Scientist: The target is a MarR family DNA-binding transcriptional regulator from Hyphomicrobiales, possibly just one domain of it. Its sequence is: MTRECNNSMLRRASRMLGQVYDDALAPSGLRATQFGLLAQIDIMREPALRELAAEMVMDLSALGHTLKPLIRDGYVALVPDKKDRRVKHVTLTKAGRKKLEQTSKLWADAQRRFEKTFGDKRAADLRAVLEELSSEDFRKAFTGGS

The starting design is a 72-residue minibinder: SFEELLKESSVEEIAALAPKFSDDELLELMEAAKALIWRIYKAEGDSSLYNPESIKFKEQWDILHDEYNARQ

The predicted pose of the binder on its target:
């Protein structure tokens, strides 16, 4: 039951991989989840909090908790929307961009090591499956069948 | 279109043009750059970090963003 539960096995793998990547990124001082968030903010270019939460598959409360230490350390900032001041966006500071750049080098090495250990094609197949499992199409198909 | 202007312009050309755009044009250009960056990322994943076009659009966005904020 526990080893055949799709959710439990995914969470178990996520915890192990999170530890491995946290160790790889440790010289930068960022955890893997923090690096992922900085990278996402950078590629989205000053996203609204709602946009960022949707892309990360996080609720706003969880996103806020993850952002808080990054704001405190000066890597990200909240800024009001240019046309509606009630809407908040998140931006990388200069320090945040530098930290992202430094950490990206450690991340690239971790990715290379993962793919060497696991297999290039298997890693790509895994990402495709995980992308499907996190998709809105899957959510609708799963929940609409209830 | 604003996307076509960004595609056809260098970073240096956008830097020279930025002071001449209205606030609304700067905002539209920033949205266009954001859309171009996102589209490359959706197609290429993390390989987009090394794509010269994505790097150019990010730098163009930074210039437009700095110009807009300087006026506020």
């Amino acid at each position: 039951m526990t080893r055949e539960c799709n959710n439990s096995m995914l969470r178990r793998a996520s915890r192990m991989l999170g530890q491995v990547y946290d160790d790889a990124l440790a010289p930068s001082g960022l955890r893997a989840t923090q690096f992922g968030l900085l990278a996402q903010i950078d590629i989205m270019r000053e996203p609204a909090l709602r946009e960022l939460a949707a892309e990360m598959v996080m609720d706003l409360s969880a996103l806020g908790h993850t952002l808080k230490p990054l704001i405190r350390d000066g890597y990200v900032a909240l800024v009001p929307d240019k046309k509606d001041r009630r809407v908040k966006h998140v931006t990388l500071t200069k320090a945040g961009r530098k930290k992202l750049e430094q950490t990206s080098k450690l991340w690239a090495d971790a990715q290379r090591r993962f793919e060497k250990t696991f297999g290039d094609k298997r890693a790509a197949d895994l990402r495709a499956v995980l992308e499907e499992l996190s998709s809105e199409d899957f959510r609708k198909a799963f929940t609409g069948g209830s | 279109s604003f996307e076509e202007l960004l595609k056809e312009s260098s970073v240096e050309e956008i830097a020279a043009l930025a002071p001449k755009f209205s606030d609304d044009e700067l905002l539209e250009l920033m949205e266009a750059a954001k859309a171009l960056i996102w589209r490359i990322y959706k197609a290429e994943g993390d390989s987009s970090l090394y794509n010269p076009e994505s790097i150019k659009f990010k730098e163009q966005w930074d210039i437009l963003h700095d110009e807009y904020n300087a006026r506020q």

What is the site like?

Colleague: It is mostly helical, with some loops, and mixes nonpolar target residues such as Ile43 and Trp107 with charged ones such as Asp42, Arg45 and Lys82. All structures and outcomes here come from computed predictions, not from measured affinities.

Scientist: What happens with tyrosine in place of Trp61, in the binder's helix 5?

Colleague: The modelled interface deteriorates relative to the starting design, which remains our reference, meaning the best design so far. Trp61 lies against the target's Arg45 and Glu46, and with tyrosine the binder cannot be placed reliably. The broader indole ring may be needed to cover that loop.

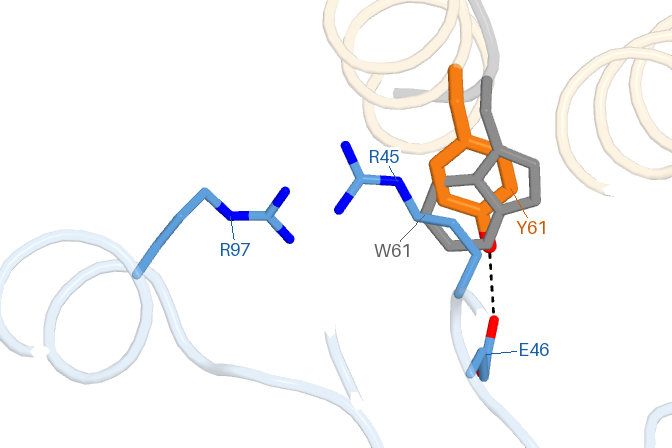
Tyrosine (orange) in place of Trp61 (gray), with target Arg45, Glu46 and Arg97 in blue. Each close-up shows one of several predicted models, with close polar atoms joined by dashes; the description keeps to bonds found in a majority of the models.

Scientist: And phenylalanine in place of Tyr68, farther along that helix?

Colleague: The prediction is essentially unchanged, so the reference stays. Either ring rests against the target's Lys82, which suggests that the hydroxyl adds little.

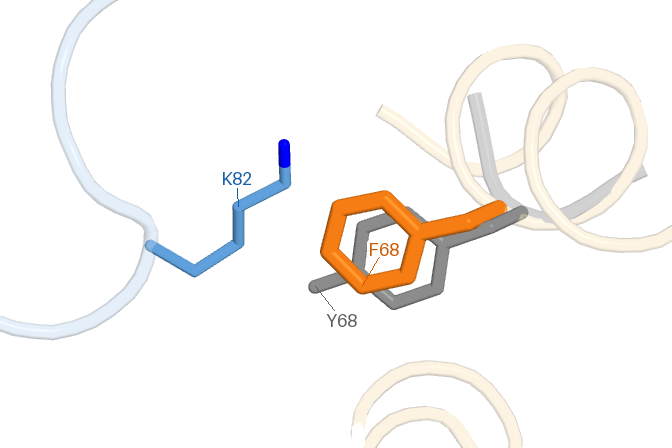
Phenylalanine in place of Tyr68, with target Lys82.

Scientist: What about leucine in place of Lys34, in helix 3?

Colleague: That is a predicted loss. Lys34 touches the target's Met44 and Arg45 and forms a salt bridge with its Glu51, whereas the variant has no dependable docking position. Leucine offers hydrocarbon but no charge, so losing the ion pair may contribute.

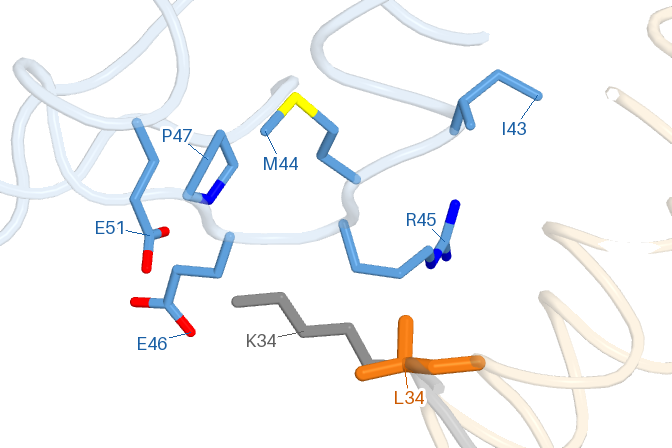
Leucine in place of Lys34, with target residues including Met44, Arg45 and Glu51.

Scientist: How does glutamine in place of Trp61 fare?

Colleague: This variant is less likely to bind, by the model. As with tyrosine, its placement is uncertain. Neither a smaller ring nor a flexible amide seems to replace tryptophan's wide face against target Arg45 and Glu46.

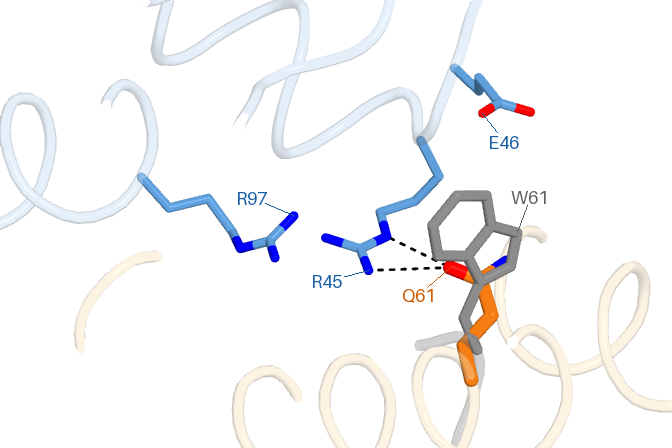
Glutamine in place of Trp61, with target Arg45, Glu46 and Arg97.

Scientist: What does phenylalanine in place of Tyr50 do, in helix 4?

Colleague: The modelled interface improves, and this variant becomes the reference. Tyrosine only grazes the target's Ala108, while phenylalanine settles against Ser104, Trp107 and Ala108. Without a hydroxyl needing water or a partner, the ring can probably sit closer to that helix.

Elsewhere, binder Tyr41 gains a hydrogen bond to target Gln40, and binder Leu49 and Lys58 gain packing against target Phe35 and Asp42, respectively. Binder Leu27 loses contact with target Lys82, as does binder Trp38 with target Met44.

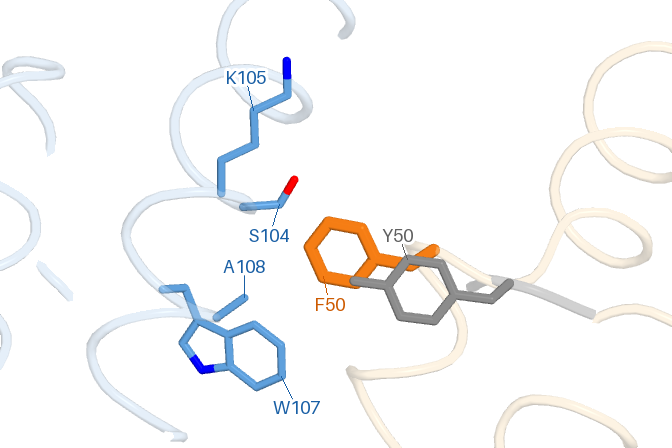
Phenylalanine in place of Tyr50, with target Ser104, Lys105, Trp107 and Ala108.

Scientist: With Phe50 carried forward, what about methionine in place of Ile37, in helix 3?

Colleague: The predicted loss is large. Ile37 fits against the target's Ile43 and Arg45, and with methionine no convincing complex emerges. Both side chains are nonpolar, so isoleucine's compact, branched shape is probably what matters.

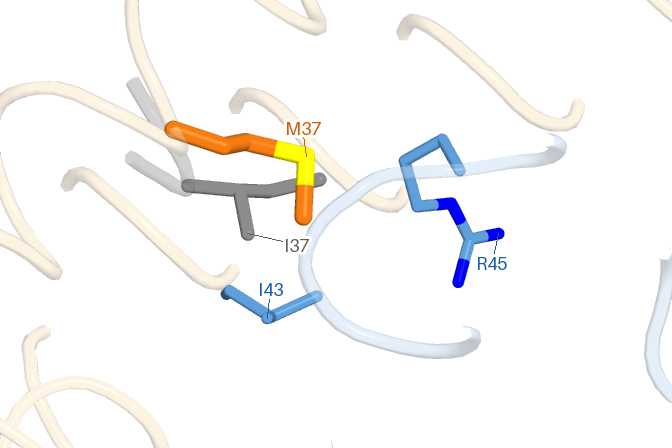
Methionine in place of Ile37, with target Ile43 and Arg45.

Scientist: And tyrosine in place of Phe2, in helix 1?

Colleague: It makes no appreciable difference to the prediction and is not kept. Neither residue is in sustained contact with the target, so the added hydroxyl has no evident partner there.

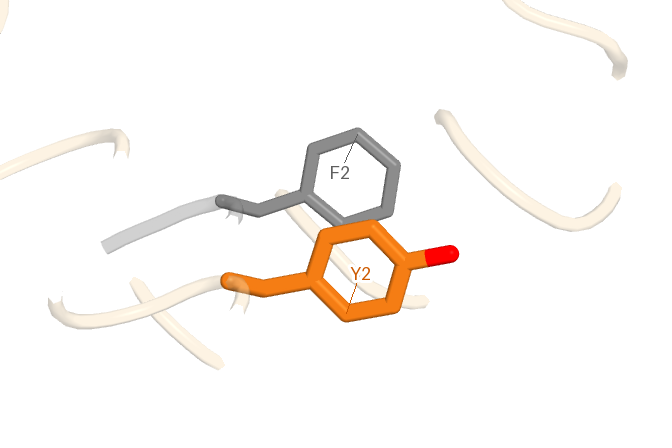
Tyrosine in place of Phe2, with no target residue near enough to draw.

Scientist: What comes of aspartate in place of Lys58, in helix 5?

Colleague: The modelled interface deteriorates sharply. Lys58 lies along the target's Asp42 and Arg45 and makes a salt bridge with Asp42. The variant cannot be docked with confidence, plausibly because a short acid gives up that reach and turns attraction to Asp42 into repulsion.

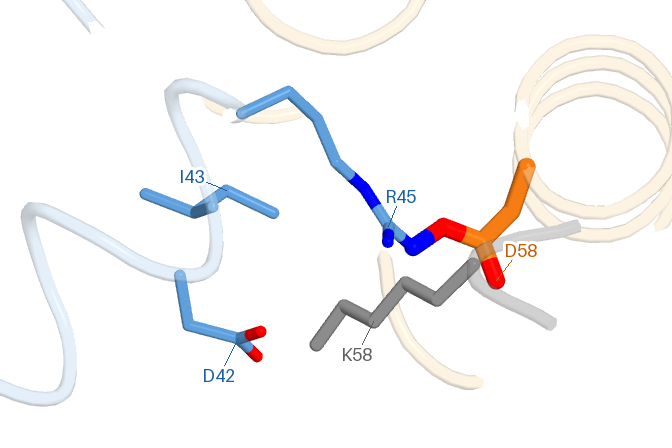
Aspartate in place of Lys58, with target Asp42, Ile43 and Arg45.

Scientist: How about tryptophan in place of Ile37?

Colleague: By the model, that variant is far less likely to bind. Isoleucine's fit against target Ile43 and Arg45 gives way to an uncertain arrangement of the two chains. The bulky indole may simply not fit the space.

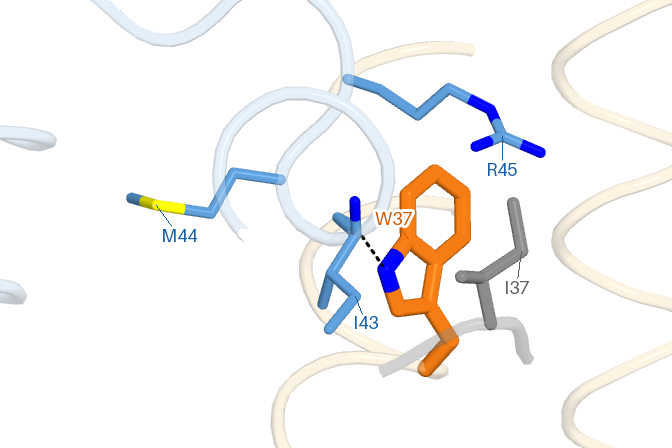
Tryptophan in place of Ile37, with target Ile43, Met44 and Arg45.

Scientist: And tyrosine in place of Lys58?

Colleague: It brings a predicted loss. The salt bridge to target Asp42 disappears and the binder sits differently, with Tyr58 against the target's Ser61, Ala62 and His65. A neutral ring apparently cannot hold the original arrangement as lysine does.

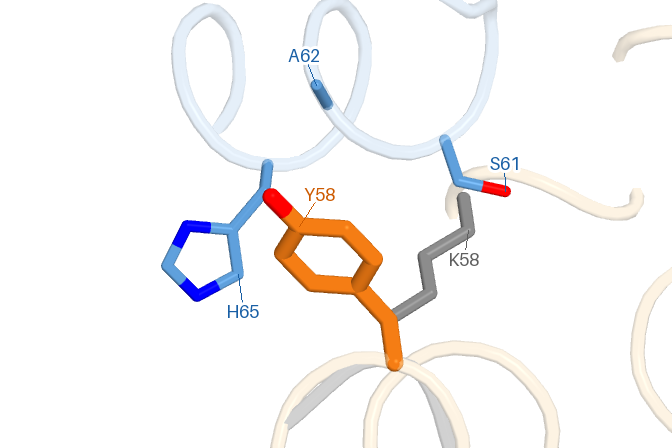
Tyrosine in place of Lys58, with target Ser61, Ala62 and His65 and the old binder overlaid on the new pose.

Scientist: What does asparagine in place of the binder's His65 do, in helix 5?

Colleague: It gives a predicted gain and joins Phe50 in the reference. His65 hydrogen-bonds to target Glu46, whereas Asn65 bonds to target Lys82. An amide oxygen is a good acceptor for lysine, which may favor the switch. Binder Leu27 also regains contact with Lys82, and binder Leu49 meets target Ile43, so the benefit may extend beyond the new bond.

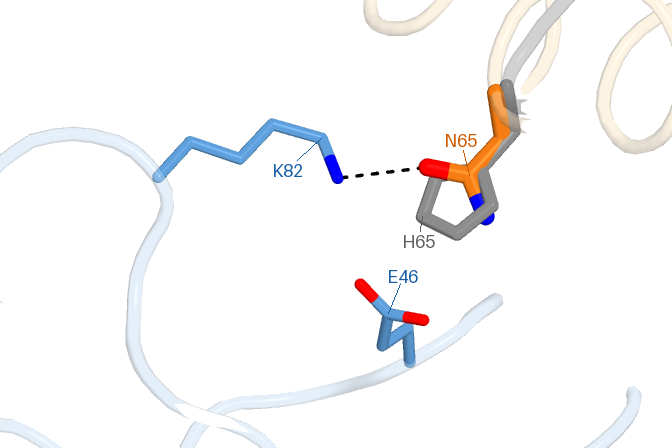
Asparagine in place of binder His65, with target Glu46 and Lys82.

Scientist: On that background, what about tryptophan in place of Tyr68?

Colleague: The modelled interface deteriorates. Tryptophan still leans on target Lys82, but the hydrogen bond between binder Tyr41 and target Gln40 is lost. The larger ring might shift the binder, though the local contacts do not explain the result.

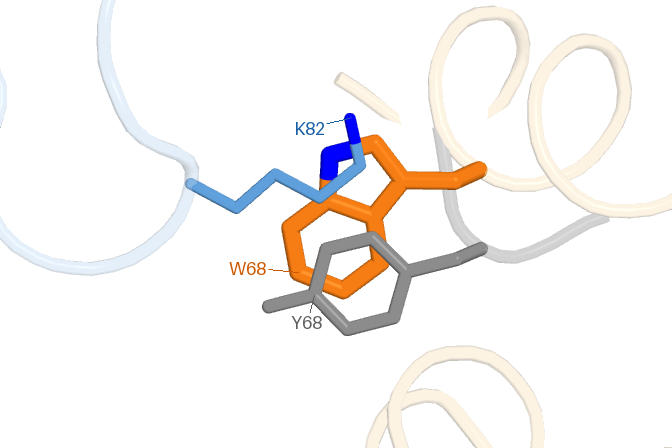
Tryptophan in place of Tyr68, with target Lys82.

Scientist: And alanine in place of Ser47, in helix 4?

Colleague: The variant is about as likely to bind as the reference, by the model, and serine stays. Both small side chains merely brush the target's Trp107, so little seems to depend on the hydroxyl.

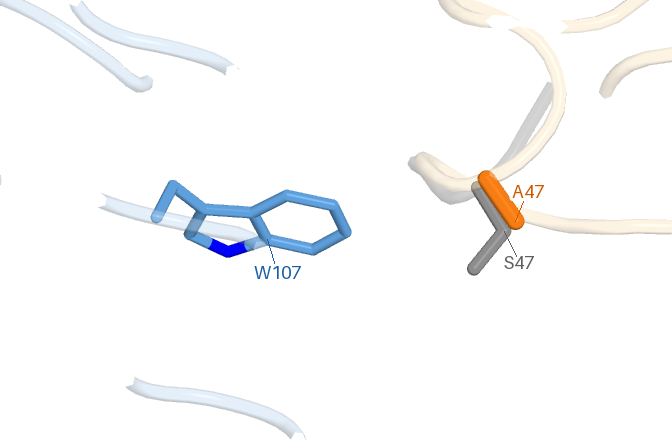
Alanine in place of Ser47, with target Trp107.

Scientist: How does tyrosine in place of Phe57 fare, in helix 5?

Colleague: There is no clear predicted gain or loss, so the reference stands. Although position 57 is next to the binder's Lys58, neither ring makes a lasting contact with the target. Consecutive residues on a helix point in different directions.

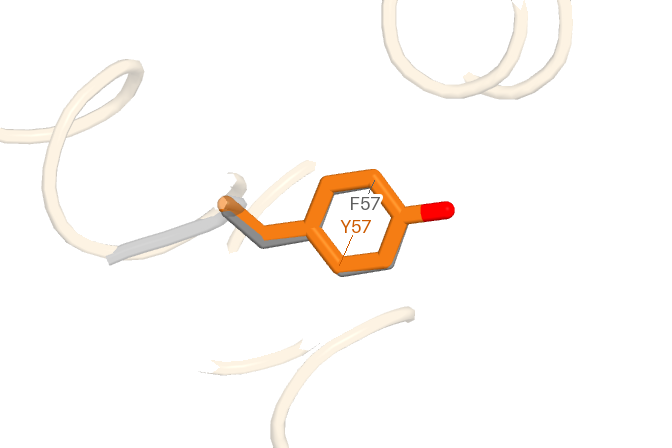
Tyrosine in place of Phe57, with no target residue close enough to show.

Scientist: What happens with phenylalanine in place of Asp46, in helix 4?

Colleague: The modelled interface improves greatly, and the swap enters the reference alongside Phe50 and Asn65. Aspartate touches only the target's Trp107. Phenylalanine keeps that contact and reaches Phe35, Gly36, Ala39 and Ile43 as well. This largely nonpolar patch probably suits a ring much better than a carboxylate, which is costly to remove from water. Nearby, binder Leu49 adds contact with target Leu100, and binder Phe50 with target Lys105.

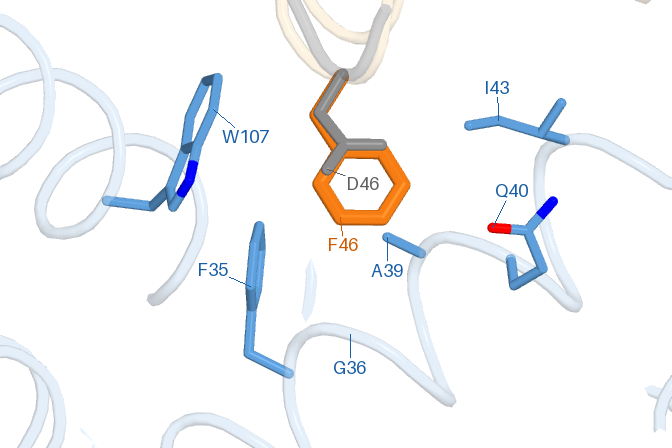
Phenylalanine in place of Asp46, with target Phe35, Gly36, Ala39, Gln40, Ile43 and Trp107.

Scientist: What about leucine in place of Ile37?

Colleague: That makes the design less likely to bind, by the model. Leucine keeps the contact with target Arg45 but loses target Ile43, as does the binder's Trp38. Leucine and isoleucine are isomers, so this points to shape, including where the side chain branches, in line with the methionine and tryptophan variants.

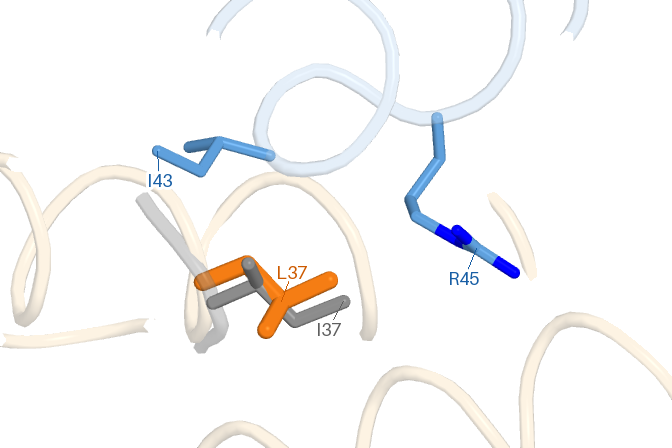
Leucine in place of Ile37, with target Ile43 and Arg45.

Scientist: And aspartate in place of Tyr68?

Colleague: A large predicted loss follows. The ring that lies against target Lys82 is gone, and the model finds no trustworthy placement. An acid could in principle pair with lysine, but this position seems to need a ring of moderate size, given that phenylalanine is tolerated and tryptophan falls short.

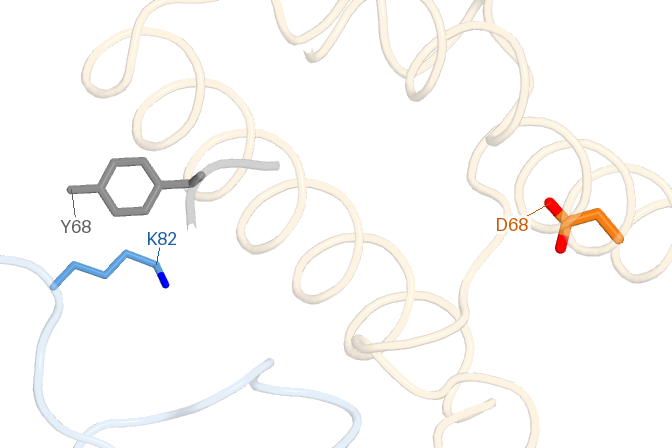
Aspartate in place of Tyr68, with target Lys82 and the variant overlaid on the earlier design's pose.

Scientist: What does leucine in place of Lys58 do?

Colleague: The modelled interface deteriorates. Leucine still touches target Arg45, but loses the hydrogen bond to Arg45 that involves the backbone, along with the packing and salt bridge to Asp42. Binder Ile37, Leu49 and Phe50 also part from target Arg45, Phe35 and Lys105, respectively. Together with aspartate and tyrosine, this suggests a need for lysine's positive charge and reach.

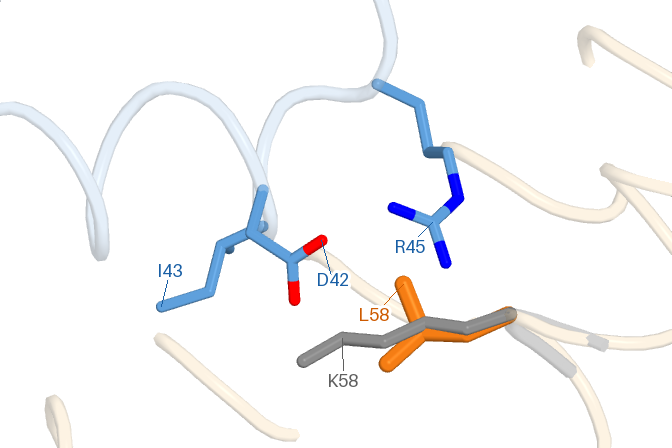
Leucine in place of Lys58, with target Asp42, Ile43 and Arg45.

Scientist: Which design is best overall?

Colleague: The one with phenylalanine in place of both Asp46 and Tyr50, and asparagine in place of His65. It shows a large predicted gain over the start, and its interface is modelled with confidence. Its sequence is: SFEELLKESSVEEIAALAPKFSDDELLELMEAAKALIWRIYKAEGFSSLFNPESIKFKEQWDILNDEYNARQ

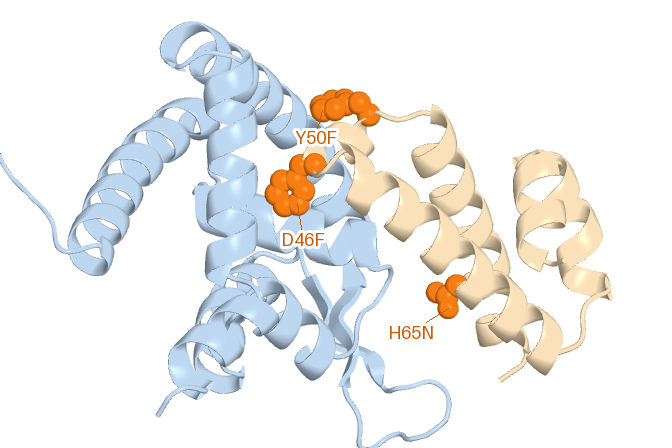
The final complex, with the target pale blue, the binder pale orange, and the changed side chains Phe46, Phe50 and Asn65 as orange spheres.

Scientist: So what does this target want from a binder?

Colleague: The predictions favor nonpolar rings on the binder's helix 4: Phe46 on the patch formed by target Phe35, Gly36, Ala39, Ile43 and Trp107, and Phe50 against the target helix around Trp107, with binder Leu49 packing alongside. On helix 3, they favor isoleucine specifically at 37, against target Ile43 and Arg45, and lysine over leucine at 34, although its salt bridge is absent from the final model.

On helix 5, they favor Lys58 paired with target Asp42, and the broad ring of Trp61 over target Arg45 and Glu46. Binder Asp62 forms salt bridges with target Arg45 and Arg97, though no swap tests it. Target Lys82 appears best served by a hydrogen-bonding amide at 65 and tyrosine or phenylalanine at 68.

The predictions argue against reshaping Ile37, removing the positive charge at 58, shrinking Trp61, leaving an acid at 46, or putting aspartate or tryptophan at 68. Conservative swaps at binder positions 2, 47 and 57, which have little or no contact with the target, leave predicted binding about the same.